Designing a minibinder against a Levilactobacillus DUF2087 protein

The starting design is a 94-residue minibinder modelled against a DUF2087 domain-containing protein from Levilactobacillus. All structures and binding effects described here are computed, and none has been measured.

Target sequence: MTQNAPLHLERLPRKQKRLQRVLEQIVTTIPTDHRLTEAEINAYLQPIYADYALLRRSLIDWHYLDRTPDGTAYWRVTTERNV

Starting design: NSLNVSVDEAADEILRLADEAAKMKSPIAPLIAMNSAWRFLKENGVDPEKIDSVDDVADFAYDAVLAGKDLKSKKIRKKLRKALKKVEKALEAQ

Predicted starting complex, target first:
């Protein structure tokens, strides 16, 4: 399992535009070639920020990451958006 | 309150850290540069929870690395010094 080098973010920005840019950068560290378990997602996020559960939820809330309703599989949302 | 280093010293160190981040060839190099600026300023007397303009400095480092800017450029250093002077003024007003 590939893992990011420890970043240990000092904070998540308060302002939405800054938070979005941080989340966009973080999601690029997650592979796109297969679906991942929650444990695999956590392994990618834990070196980035101490509250990796909050980080994971933020990625889902901002639609960079998605999951099955029962949480058994996670994947990156594609960049193909019809906006 | 005051910044524990001069604006010139802060600019030089933040650019050095951003250049190190850029050389890593990491997909999160811009974020590394941003976090390094946050950490440096916090270590030198600037509470990012109280001084909003700290994030402008951190954003500058992020954007410079993301865009592949020449971090040794006098133009880039001048812009960073301007952002750091705003942090210094905000800190002195506390």
């Amino acid at each position: 399992m590939t893992q990011n080098a420890p970043l240990h973010l000092e904070r998540l920005p308060r302002k939405q535009k800054r938070l979005q840019r941080v989340l966009e950068q973080i999601v690029t560290t997650i592979p796109t070639d297969h679906r991942l378990t929650e444990a695999e997602i956590n392994a990618y996020l834990q070196p980035i920020y101490a509250d990796y559960a909050l980080l994971r939820r933020s990625l889902i809330d901002w639609h960079y990451l998605d999951r099955t309703p029962d949480g058994t599989a996670y994947w990156r949302v594609t960049t193909e958006r019809n906006v | 309150n005051s910044l524990n280093v001069s604006v010139d010293e802060a600019a030089d160190e933040i650019l050095r850290l951003a250049d190190e981040a850029a050389k890593m060839k990491s997909p999160i190099a811009p974020l590394i540069a941003m976090n390094s600026a946050w950490r440096f300023l916090k270590e030198n007397g600037v509470d990012p929870e109280k001084i909003d303009s700290v994030d402008d400095v951190a954003d500058f480092a992020y954007d410079a690395v993301l865009a592949g800017k020449d971090l040794k450029s006098k133009k880039i250093r001048k812009k960073l010094r301007k952002a750091l002077k705003k942090v210094e003024k905000a800190l002195e007003a506390q």

The binder meets the target mainly through its second and third helices. Helix 2 lies along the target loop running from L7 to R14, and also rests against V22, Q25 and I26 on a target helix. Helix 3 and the binder loop before it face four target arginines: R11, R14, R18 and R21.

Each variant is built on the current lead, meaning the best design so far, and is compared with it. The starting design is the first lead. Residues belong to the binder unless marked as the target's.

1. What does R39E, a charge reversal in helix 2, do? Prediction: It is expected to weaken binding. R39 forms a salt bridge with target E10 and a hydrogen bond to the backbone of target H8, whereas E39 makes no lasting contact. Nearby, N35 loses its hydrogen bonds to the target backbone at L7 and E10, and W38 stops packing against target E10. Repulsion between the two glutamates may unsettle this stretch of the interface.

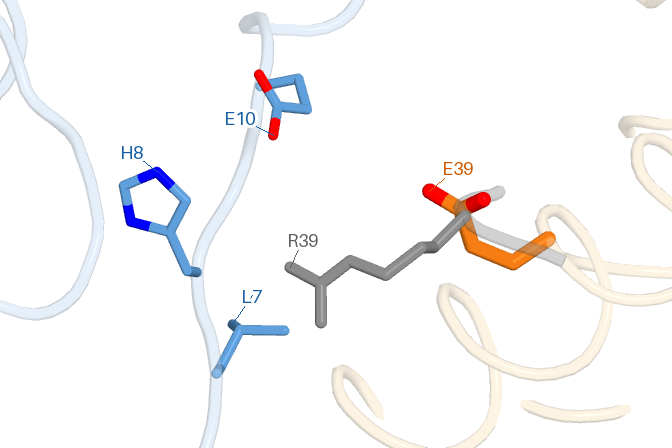
R39E, with the old side chain in gray, the new one in orange and target L7, H8 and E10 in blue. Each close-up shows one of several predicted models, with close polar atoms joined by dashes; the text follows the consensus of the predictions, so the two can differ.

2. How does the design respond to D55L in helix 3? Prediction: The variant is expected to be a much weaker binder. D55 forms salt bridges with target R11 and R18. Leucine is similar in shape but has no charge to offer them, which probably matters between two arginines. The variant cannot be placed reliably on the target, so its new contacts are unknown.

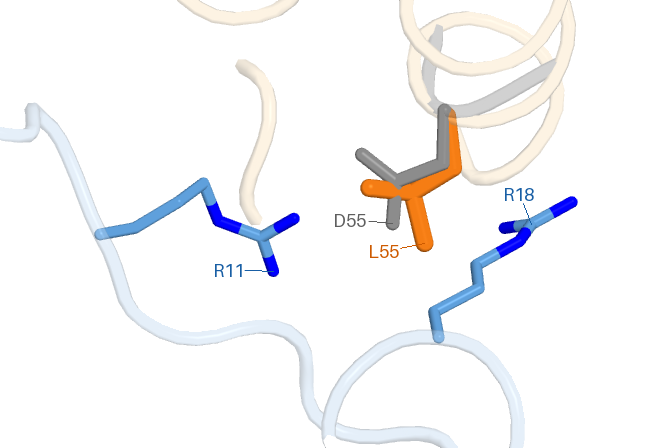
The D55L variant laid onto the earlier design's pose, with target R11 and R18.

3. What if helix 2 takes an aromatic ring through R39Y? Prediction: Computed affinity decreases sharply. Tyrosine cannot reproduce the arginine's salt bridge to target E10, and its rigid ring may fit poorly where the flexible arginine reached the backbone of target H8. No dependable binding arrangement emerges to check that explanation against.

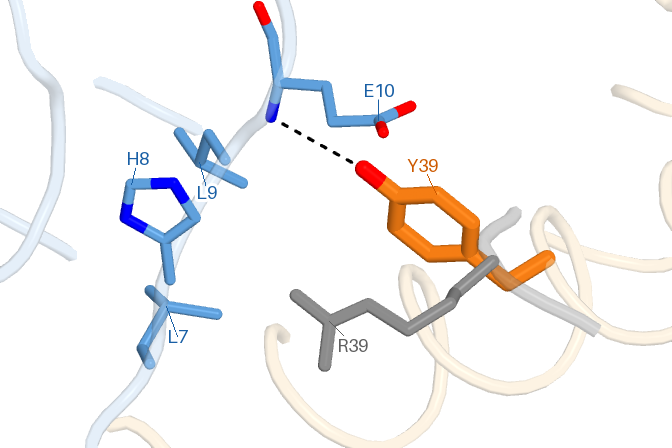
R39Y beside target L7, H8, L9 and E10.

4. What follows from I28K, near the start of helix 2? Prediction: This substitution is expected to weaken binding. I28 only grazes target L7, Q25 and T29. Lysine still brushes the last two but leaves target L7, and N35 loses its hydrogen bond to that residue's backbone. A nonpolar side chain here may help steady the target loop, though such light contacts are thin evidence.

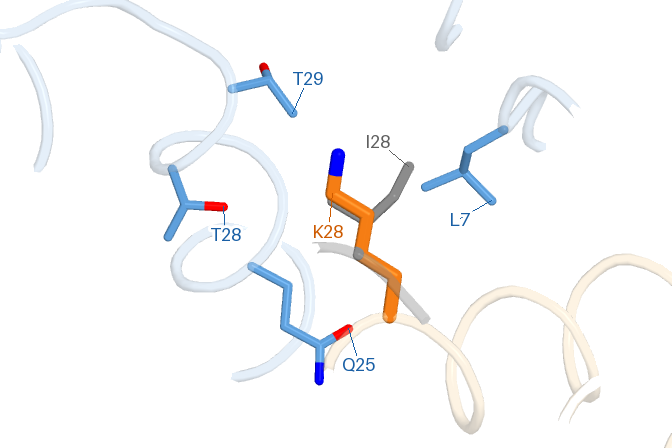
I28K with target L7, Q25, T28 and T29.

5. Does lengthening an acidic side chain in helix 3, with D59E, matter? Prediction: Modelled affinity is essentially unchanged. Both aspartate and glutamate pack against target R18 and form a salt bridge with it. The extra methylene group finds no new partner, and the substitution is not kept.

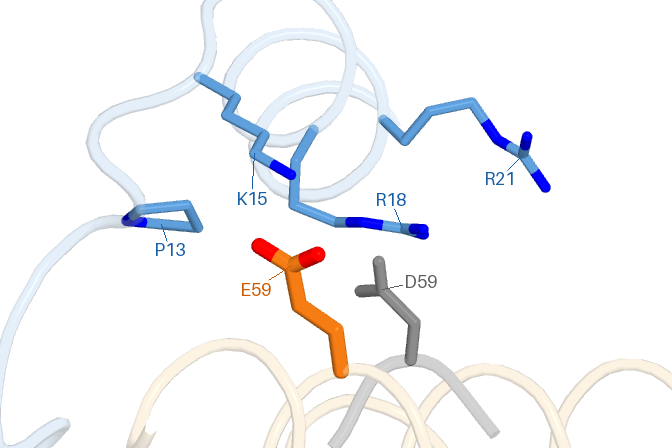
D59E among target P13, K15, R18 and R21.

6. How does D55M, a flexible nonpolar side chain in helix 3, fare? Prediction: A weaker binder is expected. Methionine lies against target P13 and R18, but the salt bridges to target R11 and R18 are gone, and P48 loses contact with target R11. Its flexibility may explain why it costs less than leucine, yet the packing apparently does not repay the lost charge pairing.

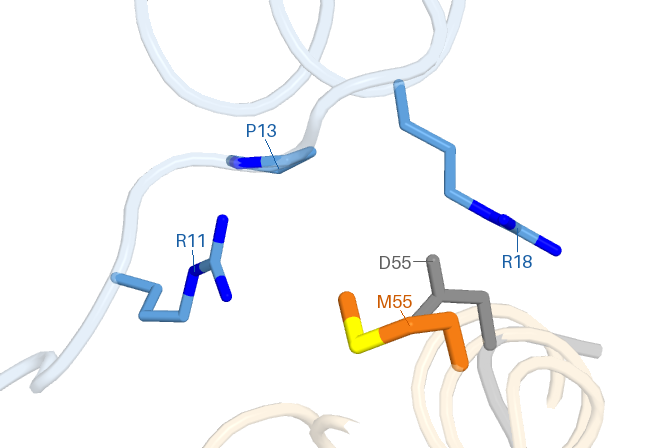
D55M with target R11, P13 and R18.

7. What is the effect of N35M in the middle of helix 2? Prediction: It is expected to weaken binding greatly. N35 hydrogen-bonds to the target backbone at L7, H8 and E10 and packs against target L7 and L9. Methionine lacks the amide for those bonds, and its longer chain may be hard to accommodate so close to the loop. The modelled complex is too uncertain to separate these possibilities.

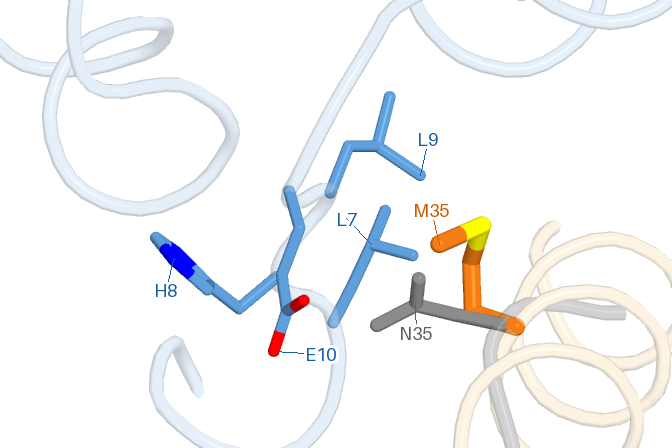
N35M alongside target L7, H8, L9 and E10.

8. What happens with D55Y in helix 3? Prediction: Computed affinity decreases steeply. The aspartate's salt bridges to target R11 and R18 are unavailable to a bulky, neutral tyrosine, and the binder finds no well-defined position on the target. Together with leucine and methionine, this suggests that the site prefers a small acidic side chain.

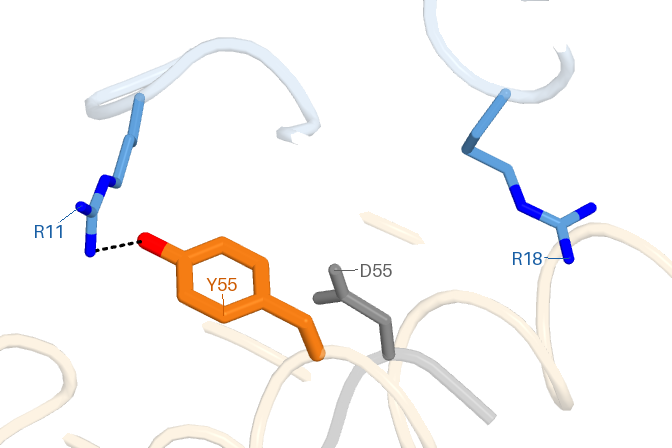
D55Y with target R11 and R18.

9. What does E49W do in the loop between helices 2 and 3? Prediction: Expected binding stays about the same. E49 forms salt bridges with target R11 and R14, while tryptophan only skims the latter. P48 stops packing against target R11, but target R14 gains a hydrogen bond from the P48 backbone and a salt bridge from D55. These neighbors may make up for the loss. The current lead is still the starting design.

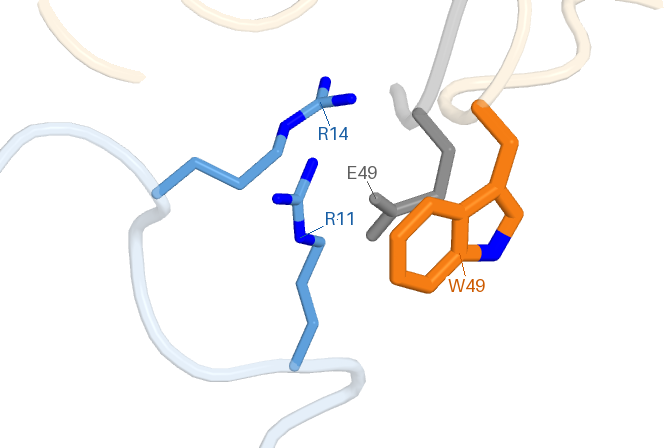
E49W near target R11 and R14.

10. How do substitutions in both helices, R39E+D55N, act together? Prediction: The pair is expected to weaken binding severely. It removes the charges that pair R39 with target E10 and D55 with target R11 and R18, and no trustworthy set of new contacts results. R39E alone is less damaging, which suggests that even a neutral near-copy of aspartate adds a cost, although D55N is not tested by itself.

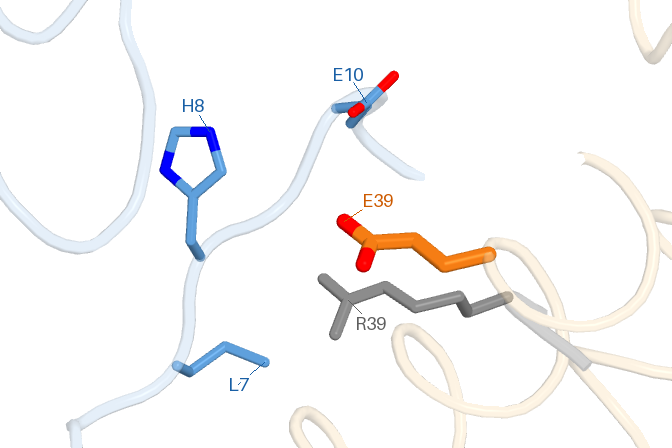
R39E in the double variant, with target L7, H8 and E10.

11. What comes of D59F, which trades an acid for an aromatic ring in helix 3? Prediction: Computed affinity increases greatly. D59 engages only target R18. Phenylalanine gives up that salt bridge but still packs against the arginine, and it also reaches target P13 and V22. The likely reason for the gain is that the ring covers a nonpolar patch that neither aspartate nor glutamate uses. D59F is carried forward in the current lead.

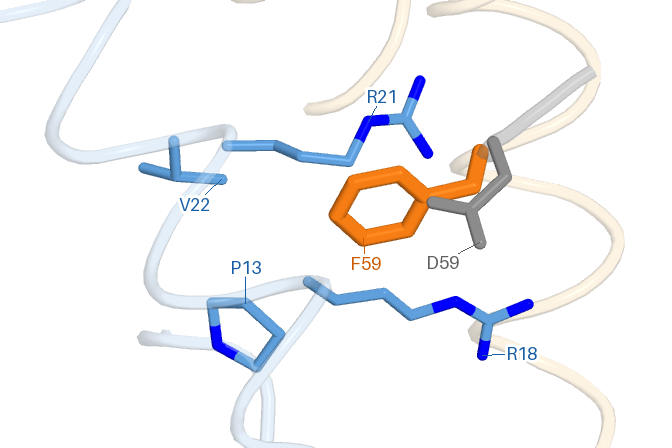
D59F among target P13, R18, R21 and V22.

12. How does I28D, an acid near the start of helix 2, compare? Prediction: This variant is expected to be a weaker binder. In the current lead, I28 packs against target L7, whereas aspartate makes only glancing contact with target L7 and T29. N35 loses both its hydrogen bond and its packing with target L7, and W38 exchanges contact with target E10 for target L12. Either charge at position 28 is thus unfavorable, consistent with a preference for a nonpolar residue beside the target leucine.

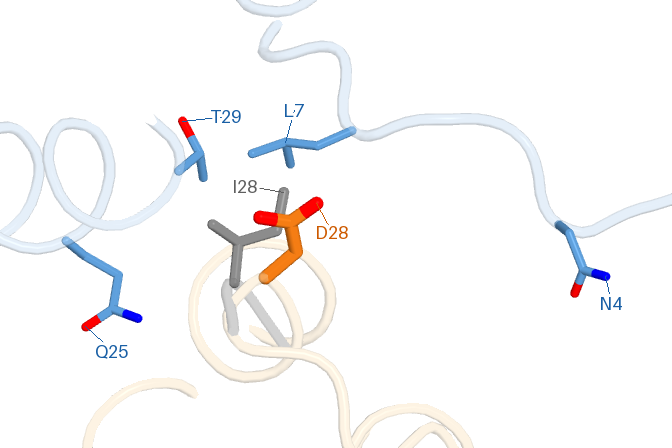
I28D with target N4, L7, Q25 and T29.

13. What does N35I, a branched nonpolar side chain in helix 2, change? Prediction: Modelled affinity holds roughly level. Isoleucine loses the hydrogen bonds to the target backbone and packs only against target L9. W38 and R39 lose their contacts with target E10, while W38 gains packing with target L9 and Y62 with target Q25. Packing may therefore offset the lost polar contacts. The contrast with methionine could reflect shape, or the presence of F59 in this lead. N35 is retained.

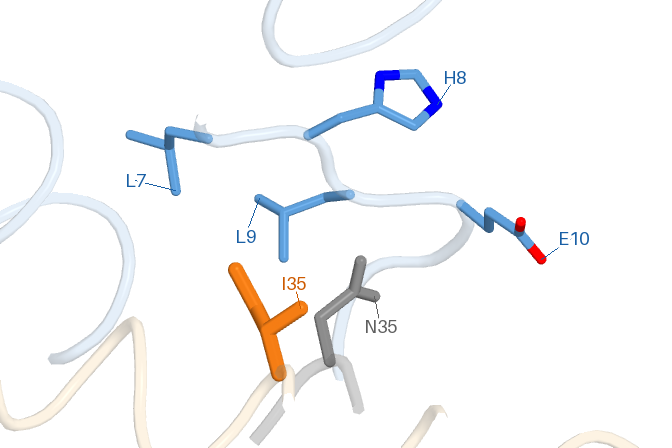
N35I beside target L7, H8, L9 and E10.

14. What results from two conservative substitutions in helix 3, Y62F+D63E? Prediction: Together they are expected to strengthen binding. Y62 packs against target R21 and hydrogen-bonds to its backbone and to target Q25. Without the hydroxyl, F62 lies against target R21, V22 and Q25, while E63 preserves the salt bridge to target R21. F59 shifts from target P13 and V22 toward target R21, and the P48 backbone gains a hydrogen bond to target R14. Broader ring packing or the longer acid could be responsible, as neither is tested alone. Both join the current lead.

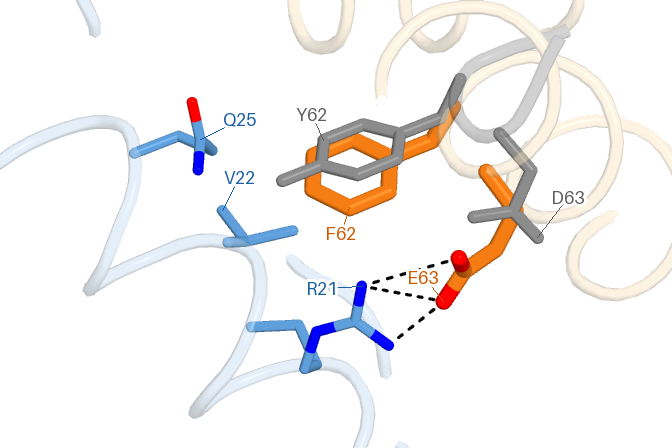
Y62F+D63E with target R21, V22 and Q25.

15. Where does R39L in helix 2 leave the design? Prediction: Little change in binding is expected. Leucine keeps the packing against target E10 but loses the salt bridge and the hydrogen bonds to the target backbone at L7 and H8. A positive charge thus seems dispensable here, at least in this lead, so the earlier penalties may owe more to glutamate's charge and tyrosine's bulk. R39 stays.

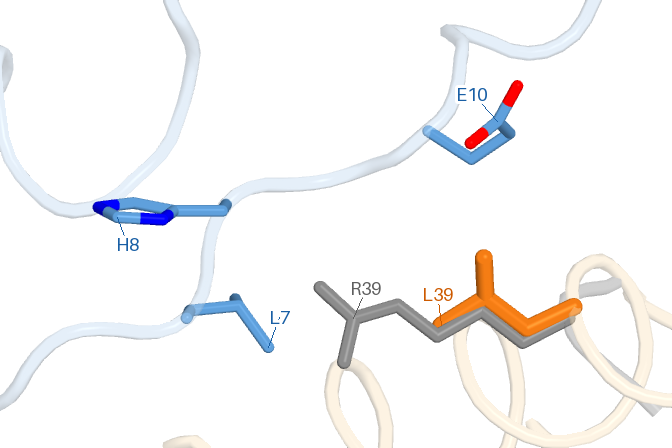
R39L near target L7, H8 and E10.

16. What do the adjacent helix 3 substitutions D55L+D56S do? Prediction: A far weaker binder is expected. In the current lead, D55 forms salt bridges with target R11 and R14, and D56 with target R18. L55 scarcely reaches target R14 and R18, and S56 offers target R18 only a hydrogen bond. I28 gains packing with target L7, but W38 leaves target P13 and P48 loses target R11 and R14. Lost charge pairing is a plausible cause, in line with the earlier D55L result, though the share due to D56S is unknown.

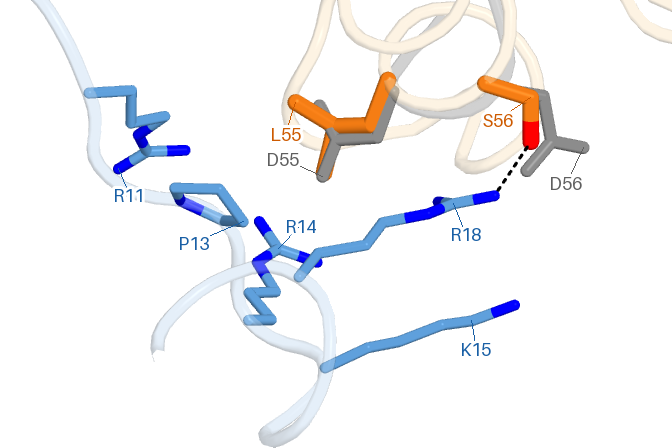
D55L+D56S among target R11, P13, R14, K15 and R18.

17. How does W38Y, a smaller aromatic residue in helix 2, fare? Prediction: Computed affinity increases. Tryptophan spans target E10, R11, L12 and P13, while tyrosine contacts only the first two. M34 and D55 now pack against target P13 and D52 against target R14, although L31 loses target V22. The smaller ring may let its neighbors settle closer to the target loop. W38Y is kept.

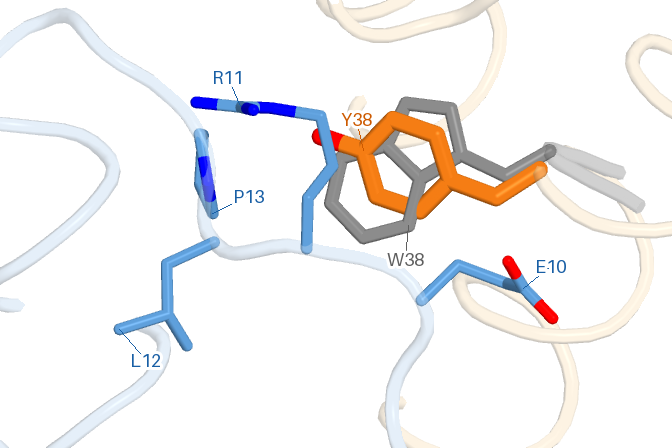
W38Y with target E10, R11, L12 and P13.

The best design overall carries W38Y+D59F+Y62F+D63E. It is predicted to bind much more strongly than the starting design, and its interface is modelled with confidence.

Final design: NSLNVSVDEAADEILRLADEAAKMKSPIAPLIAMNSAYRFLKENGVDPEKIDSVDDVAFFAFEAVLAGKDLKSKKIRKKLRKALKKVEKALEAQ

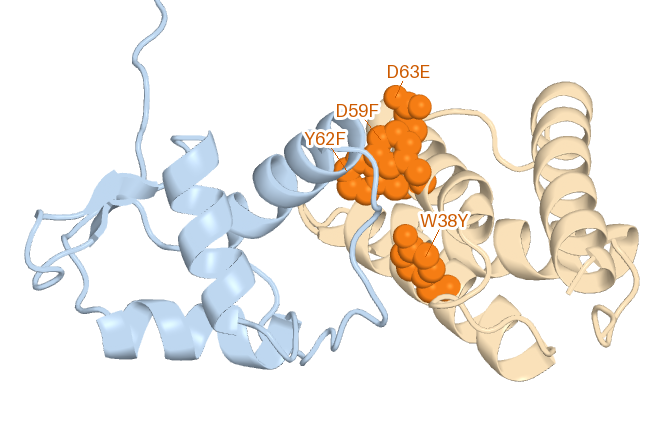
The whole final complex, with the target in pale blue, the binder in pale orange and the side chains that differ from the start as orange spheres.

Against the target helix, the predictions favor nonpolar packing. F59 and F62 cover target V22 and the neighboring side chains of target R18, R21 and Q25, with L31 and M34 extending the contact. Phenylalanine at 59 gives the clearest predicted gain, while F62 is supported only together with E63, which pairs with target R21.

Among the target arginines, the predictions favor a small acid at position 55, paired with target R11 and R14. D52 and D56 add salt bridges to target R14 and R18, respectively, whereas the acid at 49 appears replaceable. Along the target loop, they favor nonpolar isoleucine at 28 and tyrosine over tryptophan at 38. N35 bonds to the target backbone, and R39 and K42 pair with target E10, although isoleucine at 35 and leucine at 39 are each tolerated in later leads. The choices to avoid, by these predictions, are a nonpolar or aromatic residue at 55, a charge at 28, methionine at 35, and glutamate or tyrosine at 39.